An antibody Fv against a Bacteroidota acetyltransferase

The surface this antibody covers is mostly β-strand, with charged side chains set among small hydrophobic patches and loops at the edges. It belongs to a GNAT family N-acetyltransferase from a Bacteroidota bacterium. All structures and outcomes here come from computation, and none from experiment.

Target sequence: MLSKFQNEEAIANQIMDNYLYFLLRSSSNLGYLSVKAEDQHLFISKVYVKADARGRGYGKTLIEKAISVAKEHNLHSLRLTVYKYNLDTIAAYEKMGFIKNREVVADIGNGYVMDDYEMIHLLD

Starting design: VH: EVQLVESGGGLVQPGGSLRLSCAASGFTVSRYAIHWVRQAPGKGLEWVGALYPGGATRYNSNLKSRFTISRDTSKNTVYLQMNSLRAEDTAVYYCARSLDTTSQGDLGYWGQGTLVTVSS VL: DIQMTQSPSSLSASVGDRVTITCRASESIQIALSWYQQKPGKAPKLLIYNAKILQSGVPSRFSGSGSGTDFTLTISSLQPEDFATYYCKQDYSTRSTFGQGTKVEIK

Predicted complex (target, then binder):
């Protein structure tokens, strides 16, 4: 079941906004990558790996695909947002060359706002 | 073509109120972060506040009790409500849009500004 | 709130000069810094974001550098259209702040 931000309506809205989806496959679907190419950066909306496939480097593989897509589009950086208390995810992205660049505000519904970090990976 | 047009400026007495409008065209206002920035005559730029796509707002700490940012998506317009105006609020007020739908603070597009004068 | 201090407050330079403007943050802002140019009577124009990424349409004589607390805007060869006031802005915090500005005048 998708969250509010990734439910059927949210995915349909992202397709209308020209988001690109890439499947990670072997004999089965292992995960996916969702990105949007903006004028000068690639926004990473989702990096998902099935629970039973985690810990095998597939997250890094999806990020390497995102870097490839950004270079094909002559973009200068990759950007994503992470909930600031998701420390394991932040650490994993830091190992892949992302930095915590700024605080951002995410509206999560019902009048609540979560504090996210924007994480950025500059491309040369 | 992306455009932002401010309006609603003018002369107002101290203690008064004024609502500025930022009419947007070429994009949907609720999909971008929209900021207000002001500049007193002969002075530098001062950030006033921002309205984010999800509806959250942030304000300059010195202004938050008197200023409110809102939007009307049916008119594709963002507003700055200014209350209890003081002489030091005299400035040109700009609205500005973020570079794209996923960034929040890099102000790639600006209106031409509207002058607010607070004077007896 | 994060304070941004620019130096110098103003400078005079000749066409062709290399011009350097600095901006210092009161605490680390990583690379969450942008530079703006403003000519008299005009709205500001974004030049550089994320400390060093040149905005589309901005001439390559403009460059940015720095991270953390110390940042530099450089104009490698000043042109007549470059005299203006330059501002840095931090967006590390959701409460943005501008530097006080640097006025560049041509001798």
């Amino acid at each position: 079941m998708l969250s509010k931000f990734q439910n059927e309506e949210a995915i349909a809205n992202q397709i209308m906004d020209n988001y690109l989806y890439f499947l990670l496959r072997s004999s089965s679907n292992l995960g996916y990558l969702s990105v949007k190419a903006e004028d000068q950066h690639l926004f990473i909306s989702k990096v998902y790996v099935k629970a039973d496939a985690r810990g095998r480097g597939y997250g890094k593989t999806l990020i390497e695909k995102a870097i490839s897509v950004a270079k094909e589009h002559n973009l200068h950086s990759l950007r994503l947002t992470v909930y600031k208390y998701n420390l394991d995810t932040i650490a994993a992205y830091e190992k892949m060359g992302f930095i915590k660049n700024r605080e951002v505000v995410a509206d999560i519904g019902n009048g609540y706002v979560m504090d996210d970090y924007e994480m950025i990976h500059l491309l040369d | 073509e992306v455009q932002l047009v401010e309006s609603g400026g003018g002369l107002v007495q101290p203690g008064g109120s004024l609502r500025l409008s930022c009419a947007a065209s070429g994009f949907t206002v609720s999909r971008y972060a929209i900021h207000w920035v002001r500049q007193a005559p002969g002075k530098g730029l001062e950030w006033v506040g921002a309205l984010y796509p999800g509806g959250a707002t942030r304000y300059n700490s010195n202004l938050k009790s008197r200023f409110t940012i809102s939007r009307d998506t049916s008119k594709n317009t963002v507003y700055l409500q200014m209350n209890s105006l003081r002489a030091e609020d005299t400035a040109v007020y700009y609205c500005a849009r973020s570079l794209d739908t996923t960034s929040q603070g890099d102000l790639g597009y600006w209106g031409q500004g509207t002058l607010v004068t607070v004077s007896s | 709130d994060i304070q941004m201090t620019q130096s110098p407050s103003s400078l005079s330079a000749s066409v062709g000069d290399r011009v350097t403007i600095t901006c210092r943050a009161s605490e680390s802002i990583q690379i969450a810094l942008s530079w703006y140019q403003q000519k008299p009577g005009k709205a500001p124009k974004l030049l550089i974001y994320n400390a060093k990424i040149l905005q589309s349409g901005v001439p390559s004589r403009f460059s940015g550098s720095g991270s953390g607390t110390d940042f530099t805007l450089t104009i490698s060869s000043l042109q007549p259209e470059d005299f203006a006031t330059y501002y840095c802005k931090q967006d590390y915090s959701t409460r943005s702040t501008f530097g006080q500005g640097t006025k560049v005048e041509i001798k």

Numbering runs sequentially along each chain, without an antibody numbering scheme. At the start, heavy-chain CDR-H3 reaches from target Lys36 and Glu38 across His41, Phe43 and Arg79 to Val105, while the light chain lies mainly along target Ile99 to Val105. Each design modifies the running best and is compared with it.

Design 1 combines heavy-chain p.Arg31Ala and p.Thr101Leu with light-chain p.Tyr49Phe. Arg31 forms a salt bridge with target Asp17, Thr101 hydrogen-bonds to target Lys36 and Glu38, and Tyr49 to target Gln40. Predicted affinity falls. All these polar bonds disappear, although Phe49 still rests against Gln40. Removing the partners of polar target groups is the likely cost.

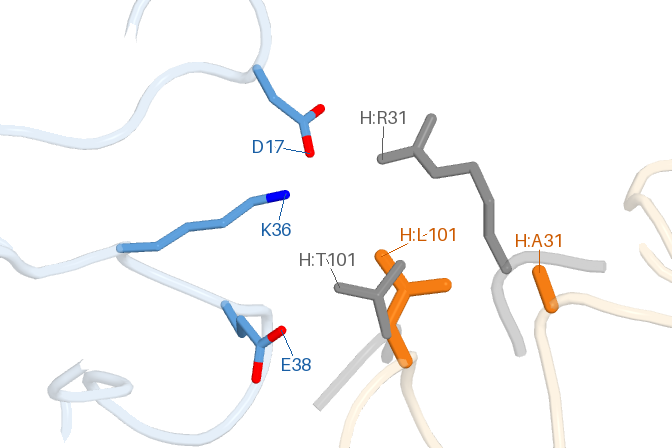
Heavy-chain p.Thr101Leu and p.Arg31Ala near target Asp17, Lys36 and Glu38, with old side chains gray, new ones orange and target residues blue. Throughout, dashed lines are the polar contacts of just the one model drawn; the discussion ignores those that don't recur across predictions.

Design 2 makes heavy-chain p.Ser103Asp and light-chain p.Lys52Glu and p.Leu54Phe. Ser103 grazes target Arg79, Lys52 grazes target Leu122, and the Leu54 backbone bonds to target Gln40. Predicted affinity is essentially unchanged, so the starting design stays. Asp103 forms salt bridges with target Arg79 and Arg102, but heavy-chain Thr102 loses its bonds to Arg79, perhaps cancelling the gain.

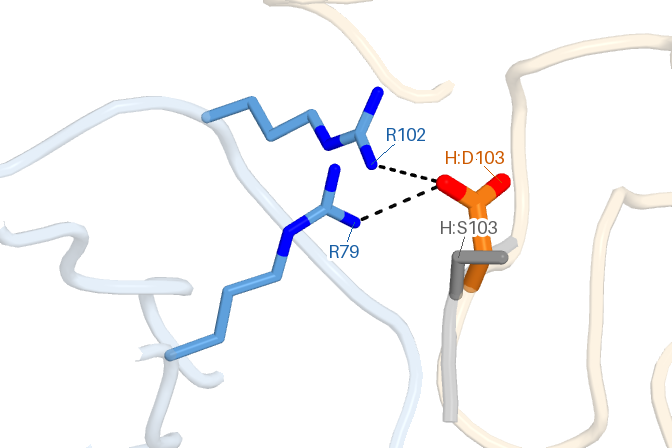
Heavy-chain p.Ser103Asp with target Arg79 and Arg102.

Design 3 introduces light-chain p.Ala32Arg, p.Asn50Trp and p.Ser56Tyr. Ala32 nestles against target Asn101 and Arg102, Asn50 hydrogen-bonds to both, and Ser56 skims target Gln40. The predicted effect is strongly negative. The antibody shifts, and Trp50 and Tyr56 find no stable partner. Arg32 pairs with target Glu118 but sits beside the like-charged Arg102. Bulk and repulsion probably both contribute.

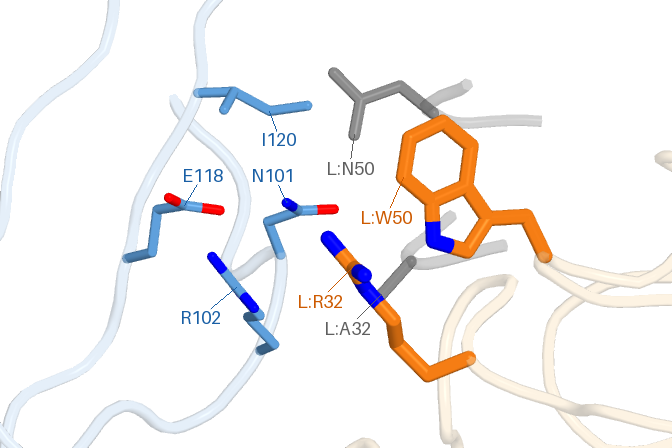
Light-chain p.Ala32Arg and p.Asn50Trp with target Asn101, Arg102, Glu118 and Ile120.

Design 4 has only heavy-chain p.Thr102Ser. The threonine hydrogen-bonds to target His41 and Arg79 and leans on Phe43. This design comes out behind in the prediction. Serine keeps most contacts, but the side-chain bond to Arg79 goes, as does the bond from heavy-chain Thr101 to target Lys36. Threonine's methyl group may help hold the loop in position.

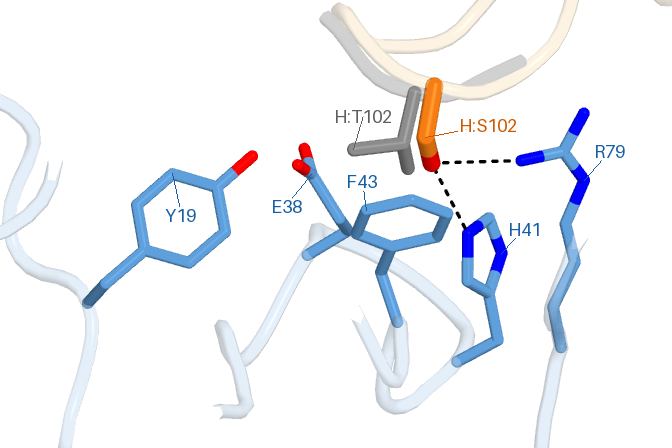
Heavy-chain p.Thr102Ser among target Tyr19, Glu38, His41, Phe43 and Arg79.

Design 5 joins heavy-chain p.Gly105Ile to light-chain p.Ile29Leu and p.Ser93Lys. Gly105 has no lasting contact, while Ile29 and Ser93 only brush target Asn101 and Glu103, respectively. Predicted affinity rises, and this becomes the running best. Ile105 lies against target Arg102, Lys93 forms a salt bridge with Glu103, and Leu29 remains peripheral. Heavy-chain Thr102 trades its bonds to target Arg79 for one to Glu38, and heavy-chain Asp106 picks up Arg79. Added packing and charge pairing plausibly help, though their shares cannot be separated.

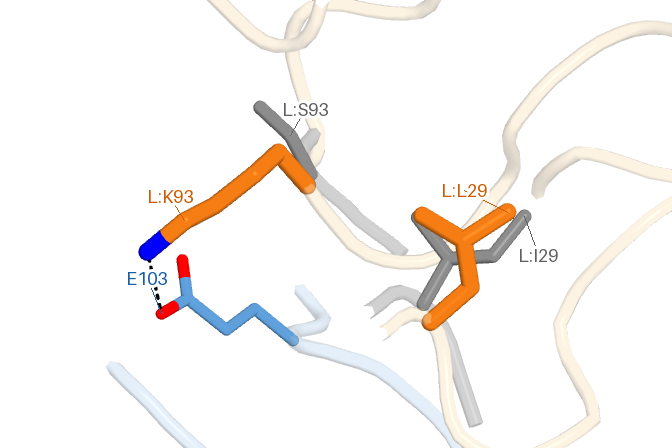
Light-chain p.Ser93Lys and p.Ile29Leu with target Glu103.

Design 6 makes light-chain p.Tyr92Gly. Tyr92 covers target Asn101 and Arg102 and shares a backbone hydrogen bond with Glu103. The predicted effect is about neutral, and the tyrosine is kept. Glycine preserves the backbone bond, suggesting that the ring is dispensable, although new heavy-chain backbone bonds to target Asp107 may offset some losses.

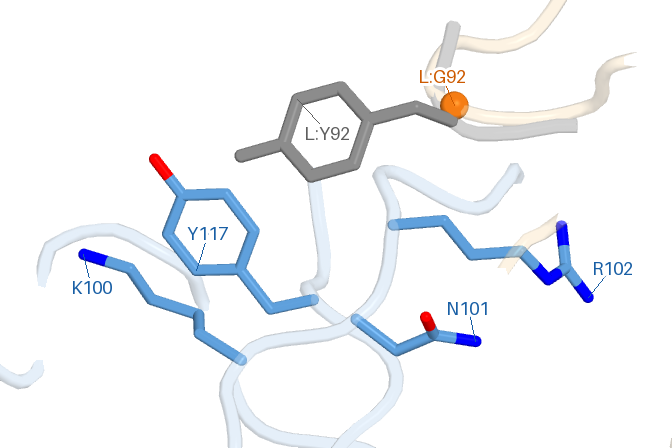
Light-chain p.Tyr92Gly with target Lys100, Asn101, Arg102 and Tyr117.

Design 7 carries heavy-chain p.Gln104Val and light-chain p.Gln55His and p.Asp91Trp. Gln104 rests on target Val104 and bonds to the backbone of Val105, Gln55 bonds to target Gln40, and Asp91 lightly contacts target Arg102. The set is predicted to diminish binding sharply. No reliable placement of the antibody emerges, so contacts cannot explain why. Valine cannot make glutamine's hydrogen bond, and tryptophan may be too large.

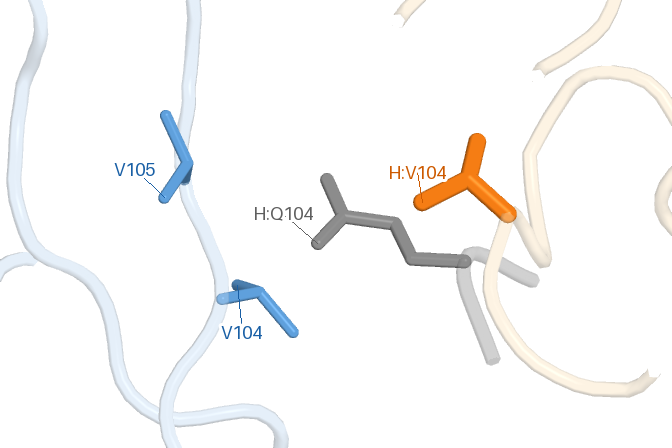
Heavy-chain p.Gln104Val with target Val104 and Val105.

Design 8 makes heavy-chain p.Asp106Glu, where the aspartate forms salt bridges with target Arg79 and Arg102. The substitution is predicted to boost binding and joins the running best. Glu106 pairs with Arg79 despite approaching target Glu118. Heavy-chain Ser103 gains a hydrogen bond to Arg79, and light-chain Ser56 one to target Asp39. The extra methylene probably lets the same charge reach its partner with the loop better seated.

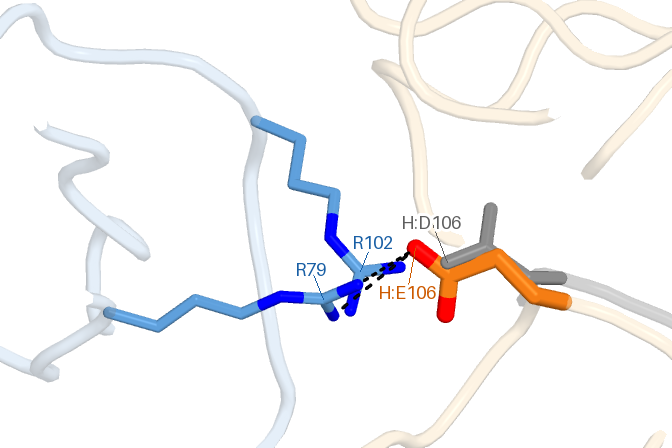
Heavy-chain p.Asp106Glu with target Arg79 and Arg102.

Design 9 brings heavy-chain p.Thr101Asp together with light-chain p.Ile53Thr and p.Asp91Glu. Thr101 hydrogen-bonds to target Lys36, Ile53 contacts target His76, and Asp91 just reaches target Arg102. It comes out ahead in the prediction, and all three substitutions carry forward. Asp101 forms a salt bridge with Lys36, though close to target Glu38. Glu91 makes a backbone hydrogen bond with Arg102, and Thr53 grazes target Gln40. The salt bridge is a plausible contributor, but is not tested alone.

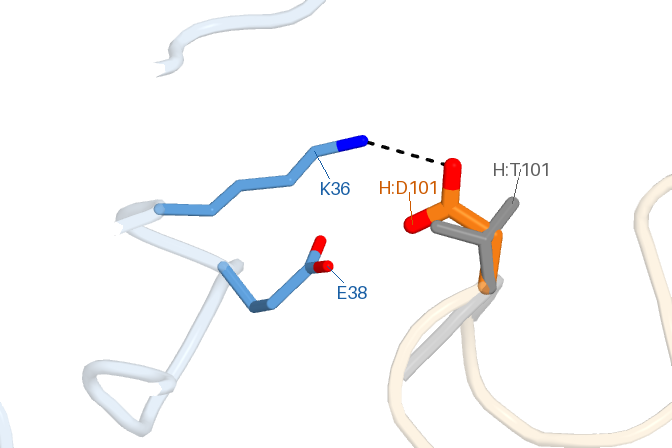
Heavy-chain p.Thr101Asp with target Lys36 and Glu38.

Design 10 combines heavy-chain p.Arg31Asn and p.Thr102Met with light-chain p.Gln30Asp. Arg31 pairs with target Asp17, Thr102 bonds to target Glu38 and His41 beside Phe43, and Gln30 touches target Asn101. Predicted affinity falls steeply. The modelled arrangement is too uncertain to yield contacts, but losing both the arginine's charge and the threonine's hydroxyl could be responsible.

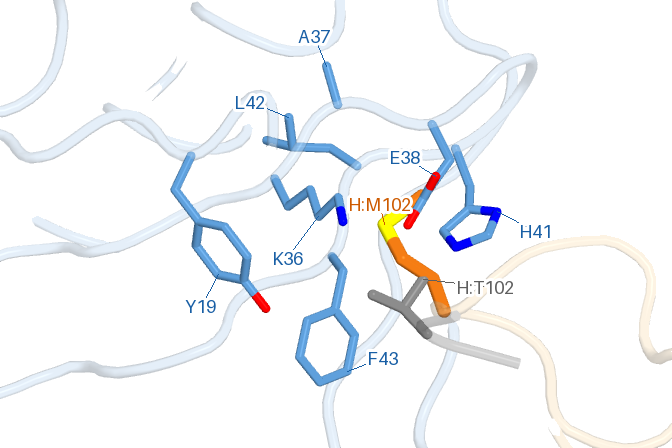
Heavy-chain p.Thr102Met, overlaid on the earlier design's pose, with target Tyr19, Lys36, Glu38, His41 and Phe43.

Design 11 makes heavy-chain p.Ala56Ser and light-chain p.Ile31Val and p.Lys93Phe. The Ala56 backbone bonds to target Asp107, Ile31 sits on the hydrophobic patch of target Ile99, Ile120 and Leu122, and Lys93 pairs with target Glu103. The prediction puts it far behind. None of the new residues holds a contact, probably reflecting poorer filling of the patch together with the lost charge pair.

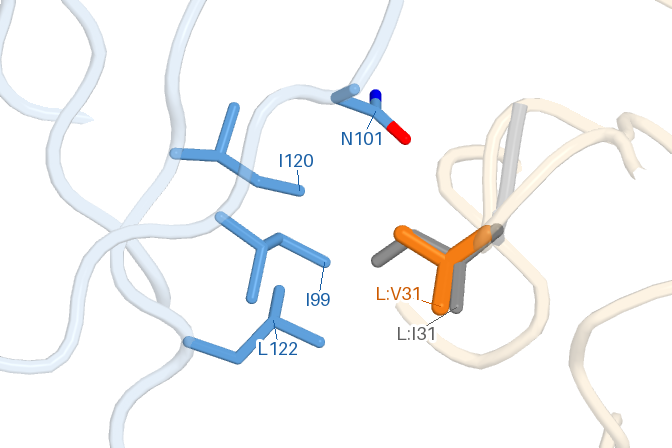
Light-chain p.Ile31Val with target Ile99, Asn101, Ile120 and Leu122.

Design 12 introduces heavy-chain p.Asp100Ile and p.Ser103Gln with light-chain p.Ile31Asn. Asp100 lies against target Glu38, Ser103 bonds to target Arg79, and Ile31 occupies the hydrophobic patch. The predicted effect is heavily negative. The antibody adopts a different pose, with all three new residues near target Arg102 or Glu103. Polar asparagine is likely a poor match for the patch, though the rearrangement obscures individual effects.

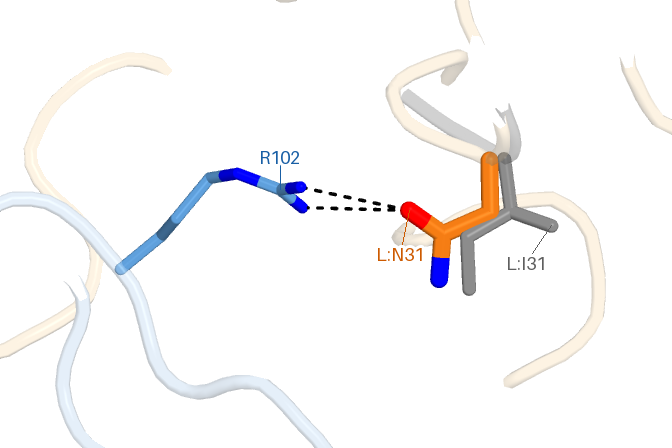
Light-chain p.Ile31Asn with target Arg102, the old binder overlaid on the new pose.

Design 13 has only heavy-chain p.Tyr52Asp, replacing a ring that rests on target Val105. Predicted affinity drops markedly. Asp52 makes no lasting contact, and heavy-chain Arg58 and Gln104 lose their packing and hydrogen bond, respectively, with Val105. The ring appears both to cover this hydrophobic residue and to support its other partners.

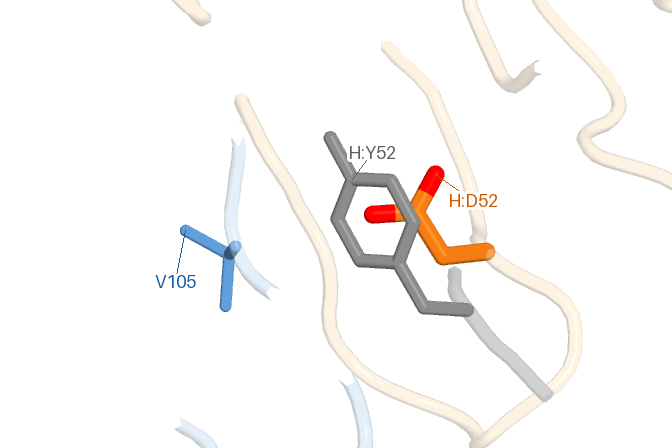
Heavy-chain p.Tyr52Asp with target Val105.

Design 14 combines heavy-chain p.Asp101Ile and p.Gln104Gly with light-chain p.Ile31Val. Asp101 pairs with target Lys36, Gln104 engages target Val104 and Val105, and Ile31 spans the hydrophobic patch. Together they are predicted to diminish binding greatly. The salt bridge and glutamine contacts vanish, and Val31 reaches target Ile99 but no longer Ile120 or Leu122. Losses at separate sites probably add up.

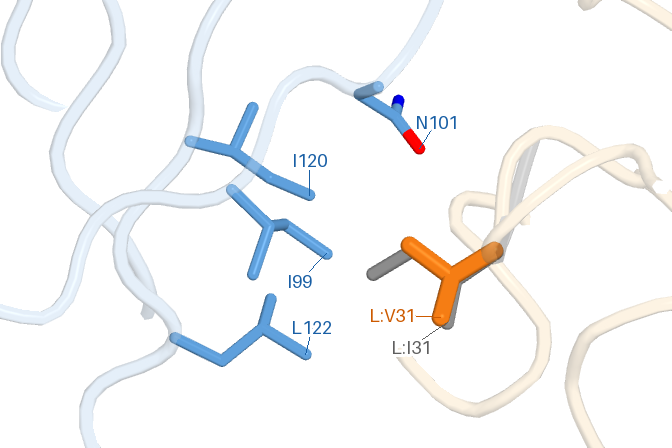
Light-chain p.Ile31Val with target Ile99, Asn101, Ile120 and Leu122.

Design 15 makes heavy-chain p.Thr102Ile, where threonine hydrogen-bonds to target Glu38 and His41 and touches Phe43. It comes out far behind in the prediction. Isoleucine contacts target Phe43 and Arg79, but the hydrogen bonds go, along with the salt bridge from heavy-chain Asp101 to target Lys36. Read alongside the serine result, this suggests that the site needs both a hydroxyl and a small branched shape.

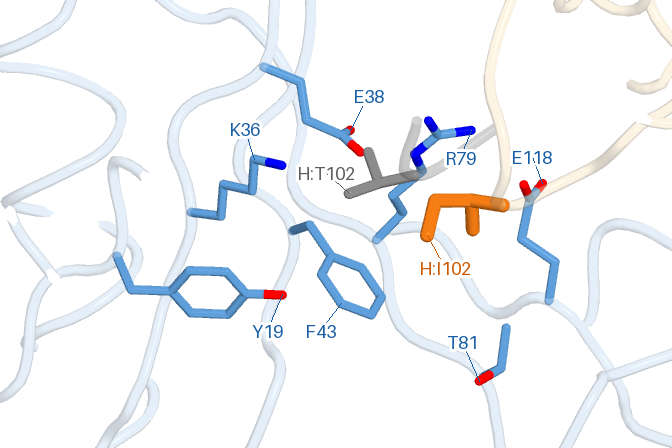
Heavy-chain p.Thr102Ile among target Tyr19, Lys36, Glu38, Phe43, Arg79, Thr81 and Glu118.

The best overall is design 9, far ahead of the start in predicted affinity and with a confidently modelled interface. It carries heavy-chain p.Thr101Asp, p.Gly105Ile and p.Asp106Glu, and light-chain p.Ile29Leu, p.Ile53Thr, p.Asp91Glu and p.Ser93Lys.

Final design: VH: EVQLVESGGGLVQPGGSLRLSCAASGFTVSRYAIHWVRQAPGKGLEWVGALYPGGATRYNSNLKSRFTISRDTSKNTVYLQMNSLRAEDTAVYYCARSLDDTSQIELGYWGQGTLVTVSS VL: DIQMTQSPSSLSASVGDRVTITCRASESLQIALSWYQQKPGKAPKLLIYNAKTLQSGVPSRFSGSGSGTDFTLTISSLQPEDFATYYCKQEYKTRSTFGQGTKVEIK

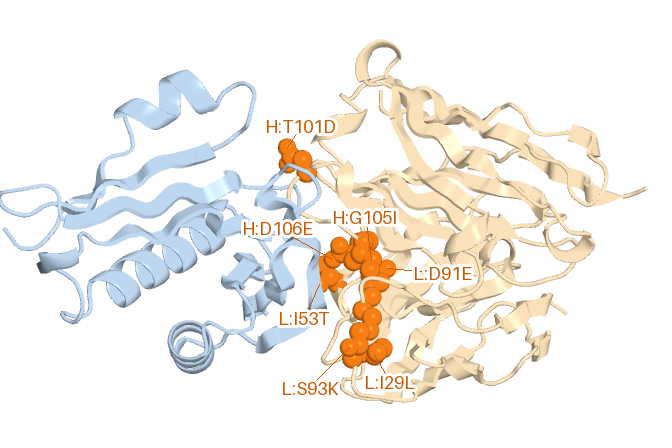
The final complex, with the target pale blue, the binder pale orange and side chains that differ from the start as orange spheres.

For this target, single substitutions give the clearest guidance. The predictions favor threonine at heavy-chain 102 between target Glu38, His41 and Phe43, tyrosine at heavy-chain 52 over target Val105, and glutamate at heavy-chain 106, which pairs with target Arg79 and Arg102 in the final model.

Less certainly, because the evidence comes from combinations, they favor isoleucine at light-chain 31 on the target's Ile99, Ile120 and Leu122 patch, hydrophobic packing from heavy-chain 105 against target Arg102, and heavy-chain Gln104 bonding to the target's Val105 backbone. They also favor complementary charges: heavy-chain Arg31 for target Asp17, heavy-chain Asp101 for target Lys36, and light-chain Lys93 for target Glu103. They disfavor bulky residues at light-chain 32 and 50, shrinking the side chains that cover hydrophobic spots, and replacing the polar partners of target Lys36, Glu38 and His41 with hydrophobic ones.